# Fitting a Helical Minibinder to an Actinomycete Flavohemoprotein

The binder covers a largely hydrophobic cleft between the helices of an actinomycete flavohemoprotein. Aliphatic and aromatic side chains line the cleft, with polar and charged residues along its rim. All structures and outcomes described here are computed, and no binding has been measured.

Target sequence: MDKKLLEDSLGIIDLPDDGLTVHFYDILFERYPQVKPMFTRDTRLQAAMLRTAVVSVVDHLDDEDWLTADLGALGRRHADLGVTEPMYAAVAECMIAAMAEIGGSRWTADMTAAWTEALTAVASLMLAGYPASEETSGAA

Starting 80-residue minibinder: MSLAAIIGFMYPLLPIAVILQQPNVDPEEFFRRFERFFKRFLERYGIDYDDIDKAEDEGIDTDEFQRRFAEEARDEFLNN

Binder helix 1 lies in the cleft, while helix 2 meets the rim at target M38 and helix 3 covers target R77 and L81. Each mutant is made from, and compared with, the working design, meaning the best design so far. Residues belong to the binder unless labelled as the target's.

## Helix 1 and its flanking contacts

The first mutant combines M1→R, A17→L, F31→W and R67→L. Originally, M1 rests on target W66, D70 and L74, A17 on target V83 and M87, F31 on target M38, and R67 on target R77. The mutant scores below the starting design and is set aside. Its placement on the target is uncertain, so no particular contact can be blamed.

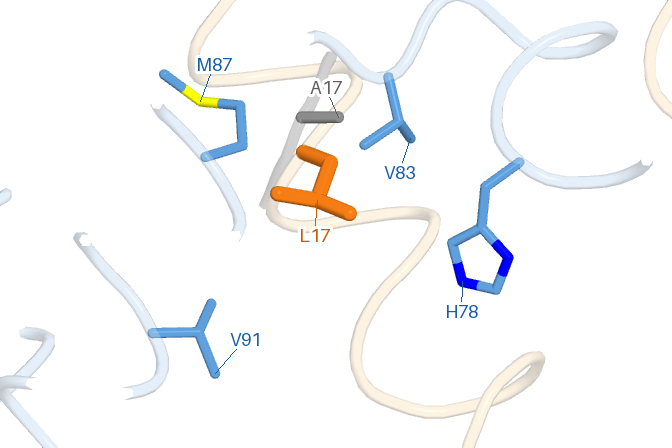
A17→L near target V83 and M87, with the old side chain in gray, the new one in orange and target residues in blue. These views use one predicted model apiece and draw its polar contacts as dashes; the text follows the consensus of the predictions, so the two can differ.

I6→P replaces a helix 1 residue that only grazes target L74. The substitution is predicted to be deleterious. No reliable complex emerges, but proline lacks a backbone amide hydrogen and may disturb the start of the helix.

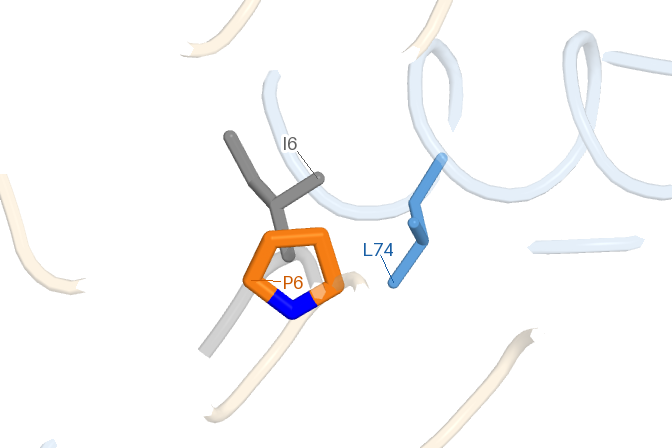
I6→P beside target L74.

The next mutant carries I16→A, A17→G and L78→M. I16 contacts target F24 and L28, A17 meets target V83 and M87, and L78 reaches target L81 from helix 3. The result is a poorer predicted binder. M78 keeps its partner, whereas A16 and G17 hardly reach the target. Lost hydrophobic packing and glycine's low helix propensity are plausible causes, although neither is isolated.

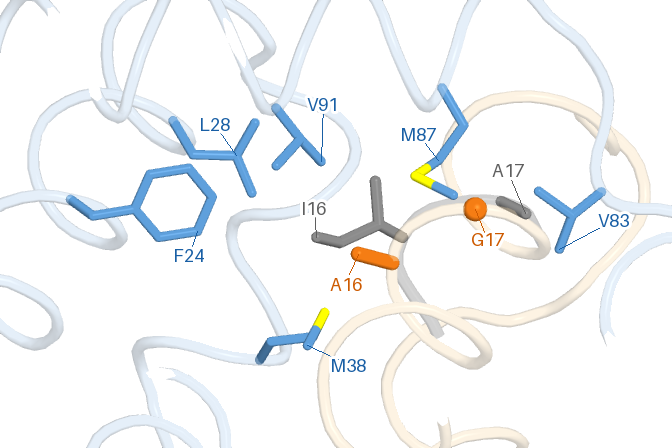
I16→A and A17→G among target F24, L28, V83 and M87.

A4→K, I16→L, I19→Y and E35→R come together. A4 brushes target T52, I16 lies against target F24 and L28, I19 covers target Q34 and V35, and E35 has no stable partner. This mutant scores above the starting design and becomes the working design. K4 now reaches target M49 and T52, and R35 meets target T40, while L16 shifts to target V35 and Y19 only skims target Q34. The long basic side chains may extend the interface along the rim, but the credit cannot be divided.

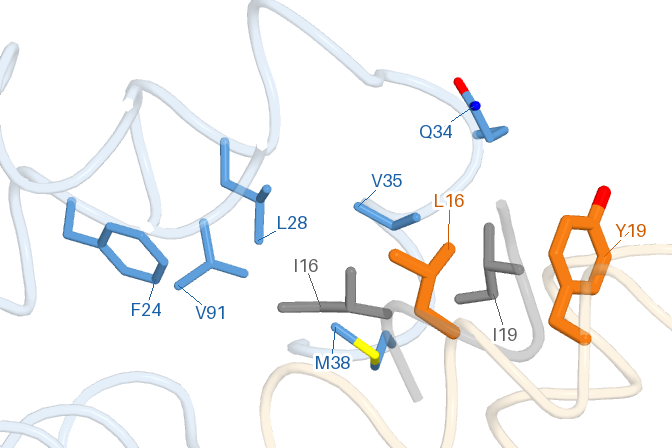
I16→L and I19→Y with target F24, L28, Q34 and V35.

L16→V, V18→F and R67→H alter residues that touch target V35, L81 and R77, respectively. Together they are expected to hurt. V16 adds target M38 and F18 stays on target L81, but H67 nearly loses target R77, and Q66 loses its hydrogen bond to the backbone of target L74. A looser fit of helix 3 may contribute.

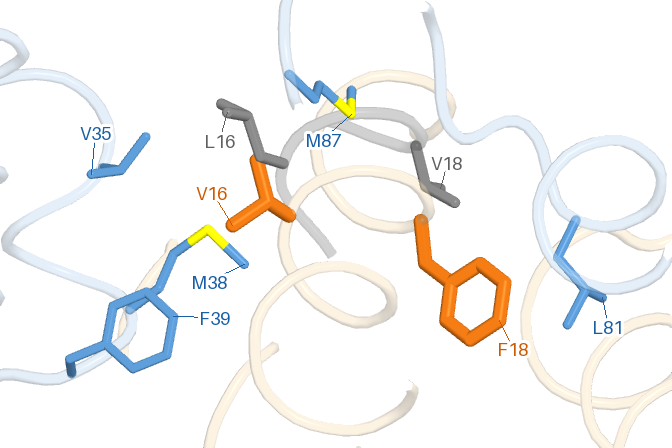
L16→V and V18→F near target V35, M38 and L81.

Another mutant introduces Y19→E, F31→R and Q66→W. Y19 lightly touches target Q34, and F31 sits on target P37 and M38. Q66 lies against target R77 and hydrogen-bonds to the backbone of target L74. The combination is predicted to be severely damaging. It yields no dependable binding geometry, so the likely costs, new charges beside a nonpolar patch and removal of the glutamine amide, remain conjecture.

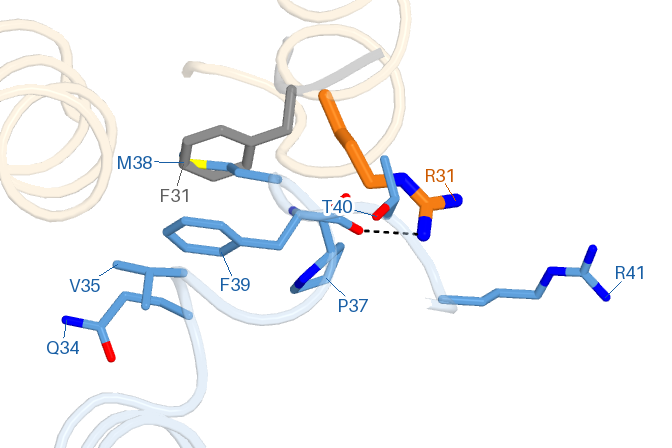
F31→R beside target P37, M38 and their neighbors.

## The cleft floor and the polar rim

P12→L changes a proline within helix 1 that contacts target L50. The substitution is predicted to be beneficial and joins the working design. L12 reaches target F24 and V91, and elsewhere D53 gains a salt bridge with target R51. Leucine probably fills the hydrophobic floor more fully, and it also supplies the backbone amide hydrogen that a regular helix uses.

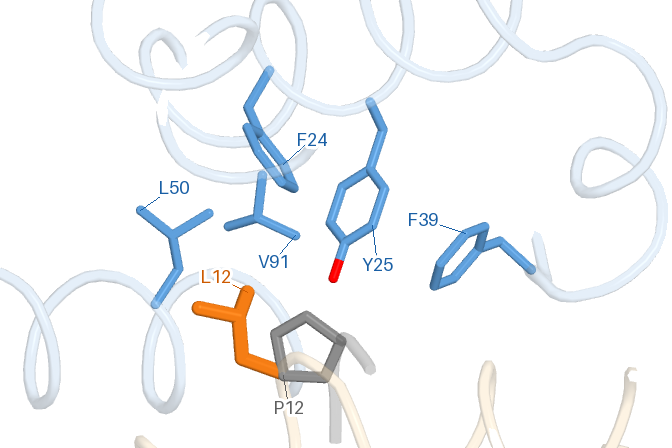
P12→L among target F24, Y25, L50 and V91.

K4→Y replaces a lysine that now has only marginal contact with target T52. The mutant scores below the working design. Y4 spreads over target A48, M49 and T52, but the salt bridge from D53 to target R51 disappears. The added packing may not repay that loss.

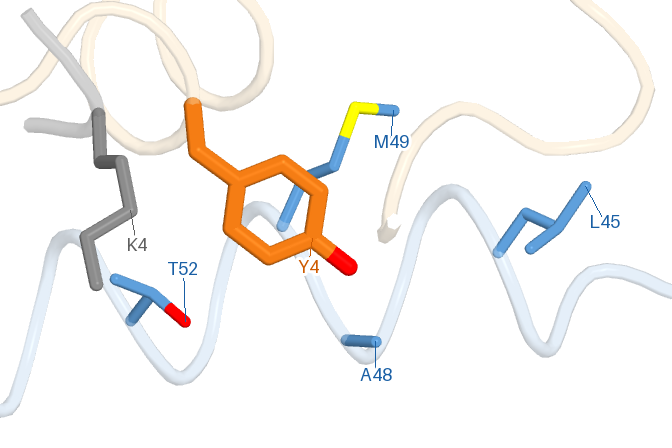
K4→Y alongside target A48, M49 and T52.

On helix 2, R35→V removes an arginine that just reaches target T40. This is expected to hurt. V35 finds no lasting partner, and F31 loses contact with target P37. A short, β-branched side chain probably suits both the helix and this polar edge less well.

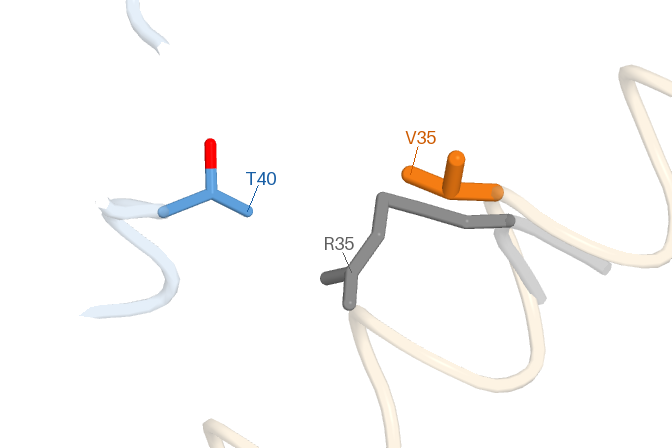
R35→V near target T40.

## The pocket at target Y88 and the length of helix 1

L13→F, F31→S and F37→W are made together. L13 occupies a pocket formed by target H78, V83, M87, Y88 and V91, F31 covers target P37 and M38, and F37 has no consistent target contact. The mutant is a far better predicted binder, and all three substitutions are carried forward. F13 meets the same pocket residues, S31 retains target M38, and W37 stays off the interface, while K4 and A5 settle against target T52. Fuller occupation of the pocket and less crowding at the rim could both contribute.

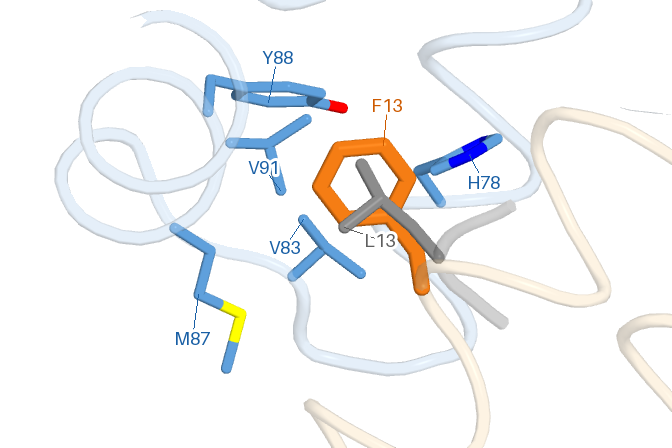
L13→F surrounded by target H78, V83, M87, Y88 and V91.

K4→Y, Y11→H, L16→I and A17→I all fall on helix 1. K4 contacts target M49 and T52, Y11 hydrogen-bonds to target Q46, L16 meets target V35 and F39, and A17 grazes target L81, V83 and M87. This set scores far below the working design. H11 lacks the hydrogen bond, I17 presses on target G82, V83 and M87, and Q21 loses its bond to the backbone of target L81. Crowding at position 17 and the lost polar contacts may add to the penalty seen earlier for Y4.

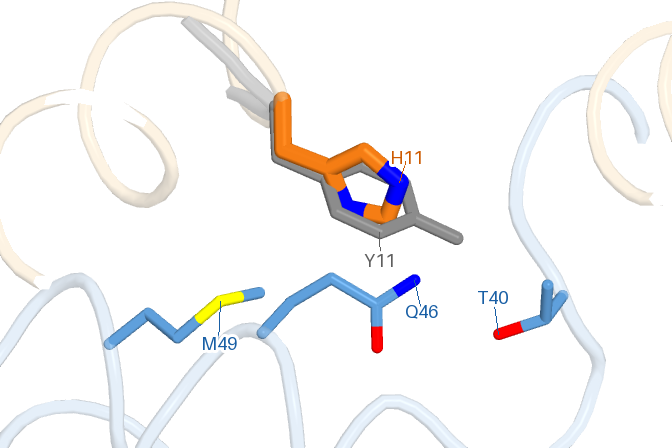
Y11→H near target T40, Q46 and M49.

F13→L alone restores leucine where the ring contacts target H78, V83, M87, Y88 and V91. The reversion is predicted to be strongly deleterious. L13 no longer packs against target M87 or V91. This isolates F13 as an important residue and suggests that the pocket needs the ring's volume as well as its hydrophobicity.

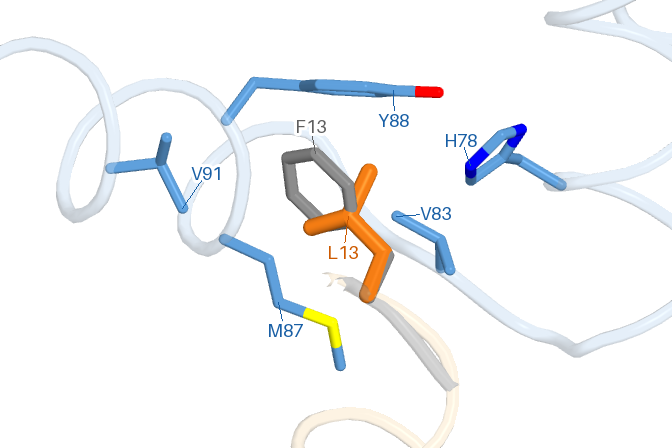
F13→L among target H78, V83, M87, Y88 and V91.

L16→I, Y19→F and L20→M form the next mutant. L16 touches target V35 and F39, Y19 now lies across target Q34, V35 and M38, and L20 meets target M87. The combination is predicted to be neutral and is not adopted. I16 exchanges target V35 for target M87, while F19 and M20 keep their partners. These sites appear to accept similar nonpolar shapes, with no evident need for the tyrosine hydroxyl.

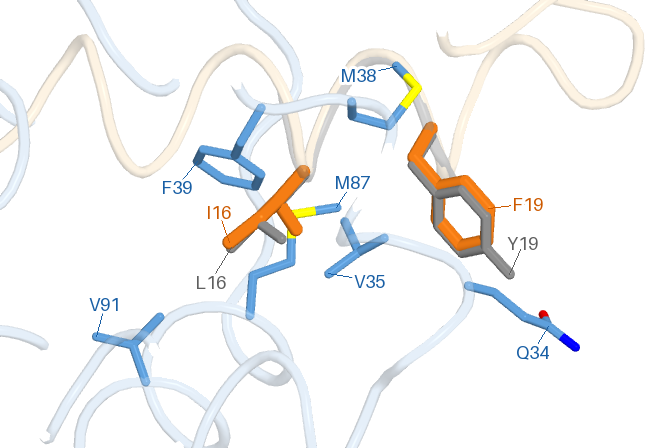
Y19→F and L16→I with target Q34, V35, M38, F39 and M87.

## The edges of the cleft

K4→A, R67→M and R74→H each replace a basic residue. K4 rests on target M49 and T52, R67 lies along target R77, and R74 forms a salt bridge with target D80. The mutant scores about level with the working design, which is retained. A4 and M67 preserve the packing, whereas H74 loses the salt bridge. These peripheral charges seem to contribute little, although opposing effects could cancel.

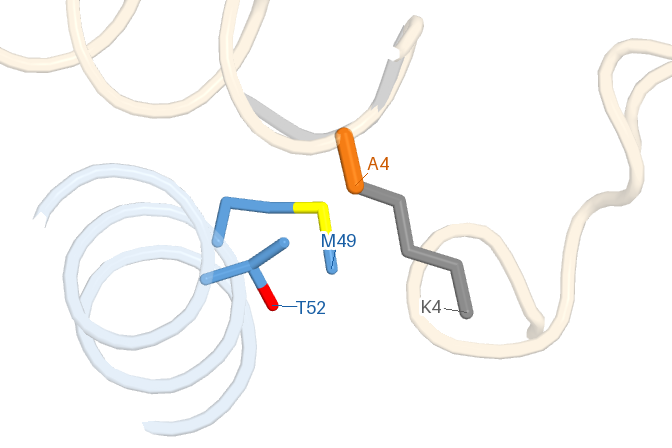
K4→A beside target M49 and T52.

S31→F returns phenylalanine to a helix 2 site where serine touches target M38. The result is a much poorer predicted binder. F31 adds target P37, but across the interface K4 loses target M49 and T52, and A5 also leaves target T52. The ring may act as a wedge that changes how the whole binder sits. A preference for a small residue also fits the earlier mutants containing W31 or R31, though both carry other substitutions.

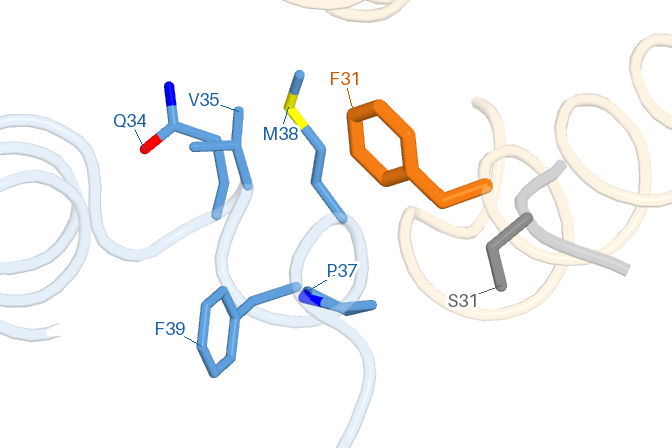
S31→F next to target P37 and M38.

M1→Y, G8→L, F9→E and Y11→N alter the amino-terminal region. M1 contacts target W66, D70 and L74, and G8 skims target M49 and L50. F9 nestles among target A53, L74, H78, V122 and M126, while Y11 hydrogen-bonds to target Q46. The substitutions are expected to hurt greatly. The complex cannot be modelled with confidence. Burying a carboxylate in place of F9 is a likely cost, as is adding bulk at position 8, but their effects are not separated.

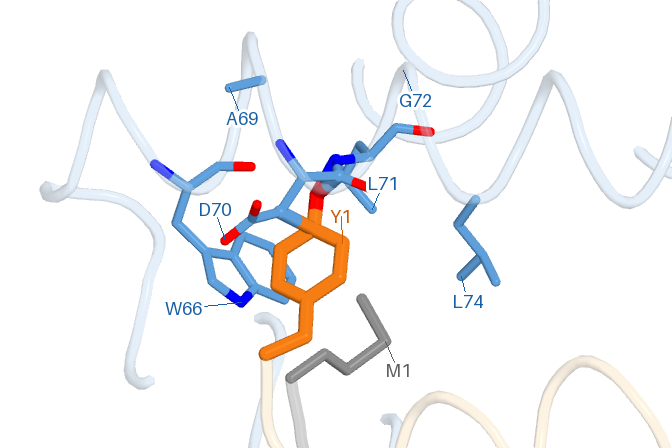
M1→Y near target W66, D70 and L74.

V18→F enlarges a helix 1 residue that now lies against target M38. This mutant scores far below the working design. F18 contacts target L81 instead, and K4 and A5 lose the same contacts as with S31→F. Here too, extra bulk at the edge appears to shift the seating of helix 1.

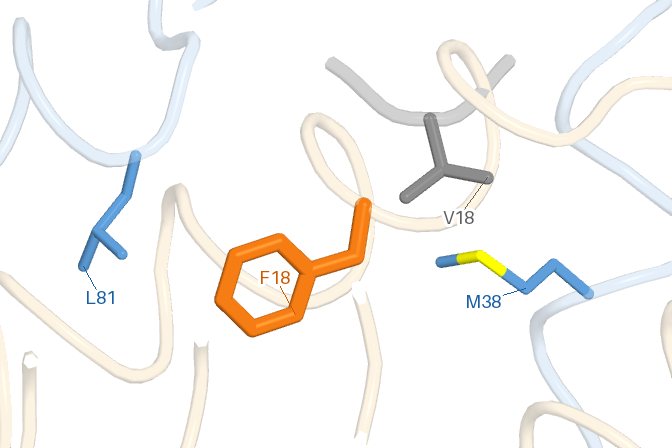
V18→F with target M38 and L81.

P15→L, V25→I, E28→D and Y49→F span helices 1 and 2 and the loops. P15 contacts target M38 and F39, V25 meets target M38, E28 brushes target P37, and Y49 rests on target L45. The combination is predicted to be damaging. L15 keeps its partners, but neighboring L16 loses target V35 and F39, I25 leaves the interface, and F49 scarcely reaches target L45. The cost may come from this scattered loss of packing.

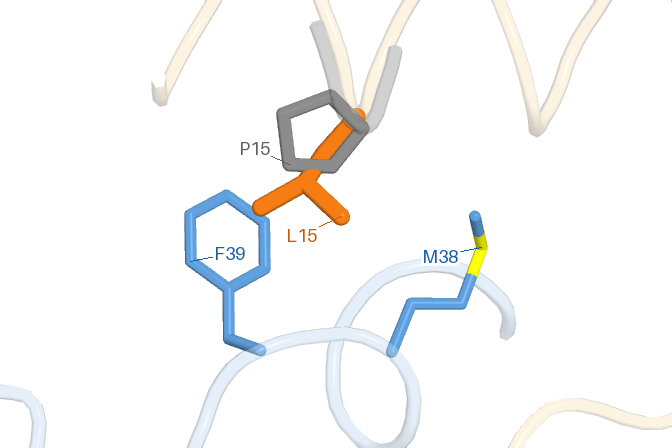
P15→L against target M38 and F39.

## The interface as a whole

The best design overall is the working design established by L13→F, F31→S and F37→W, which also carries A4→K, P12→L, I16→L, I19→Y and E35→R. It is a far better predicted binder than the starting design, and its interface is modelled with confidence.

Final sequence: MSLKAIIGFMYLFLPLAVYLQQPNVDPEEFSRRFRRWFKRFLERYGIDYDDIDKAEDEGIDTDEFQRRFAEEARDEFLNN

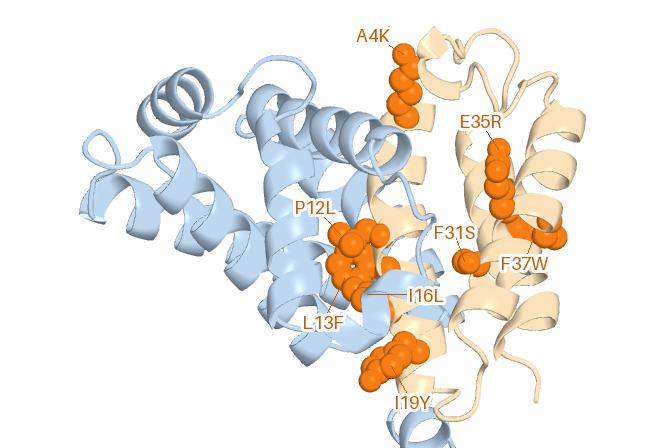
The final complex, with the target in pale blue, the binder in pale orange and side chains that differ from the start as orange spheres.

The predictions favor a binder whose helix 1 fills the cleft with large hydrophobic side chains. The clearest evidence supports leucine at position 12, against target F24 and V91, and phenylalanine at position 13, in the pocket lined by target H78, M87 and Y88. F9 occupies a neighboring nonpolar site, although it is never changed alone. Positions 16, 19 and 20 appear to tolerate conservative hydrophobic exchanges.

At the edges, the predictions favor compact residues near target M38, namely serine at position 31 and valine at position 18. Arginine is preferred to valine at position 35, whereas the charges at positions 4, 67 and 74 seem dispensable as a group. The predictions argue against aromatic rings at positions 4, 18 and 31, proline at position 6 and, less certainly, charge at position 9 or bulk at position 17. Added volume is expected to help on the floor of this cleft, but at the rim a new local contact can come at the expense of the fit elsewhere.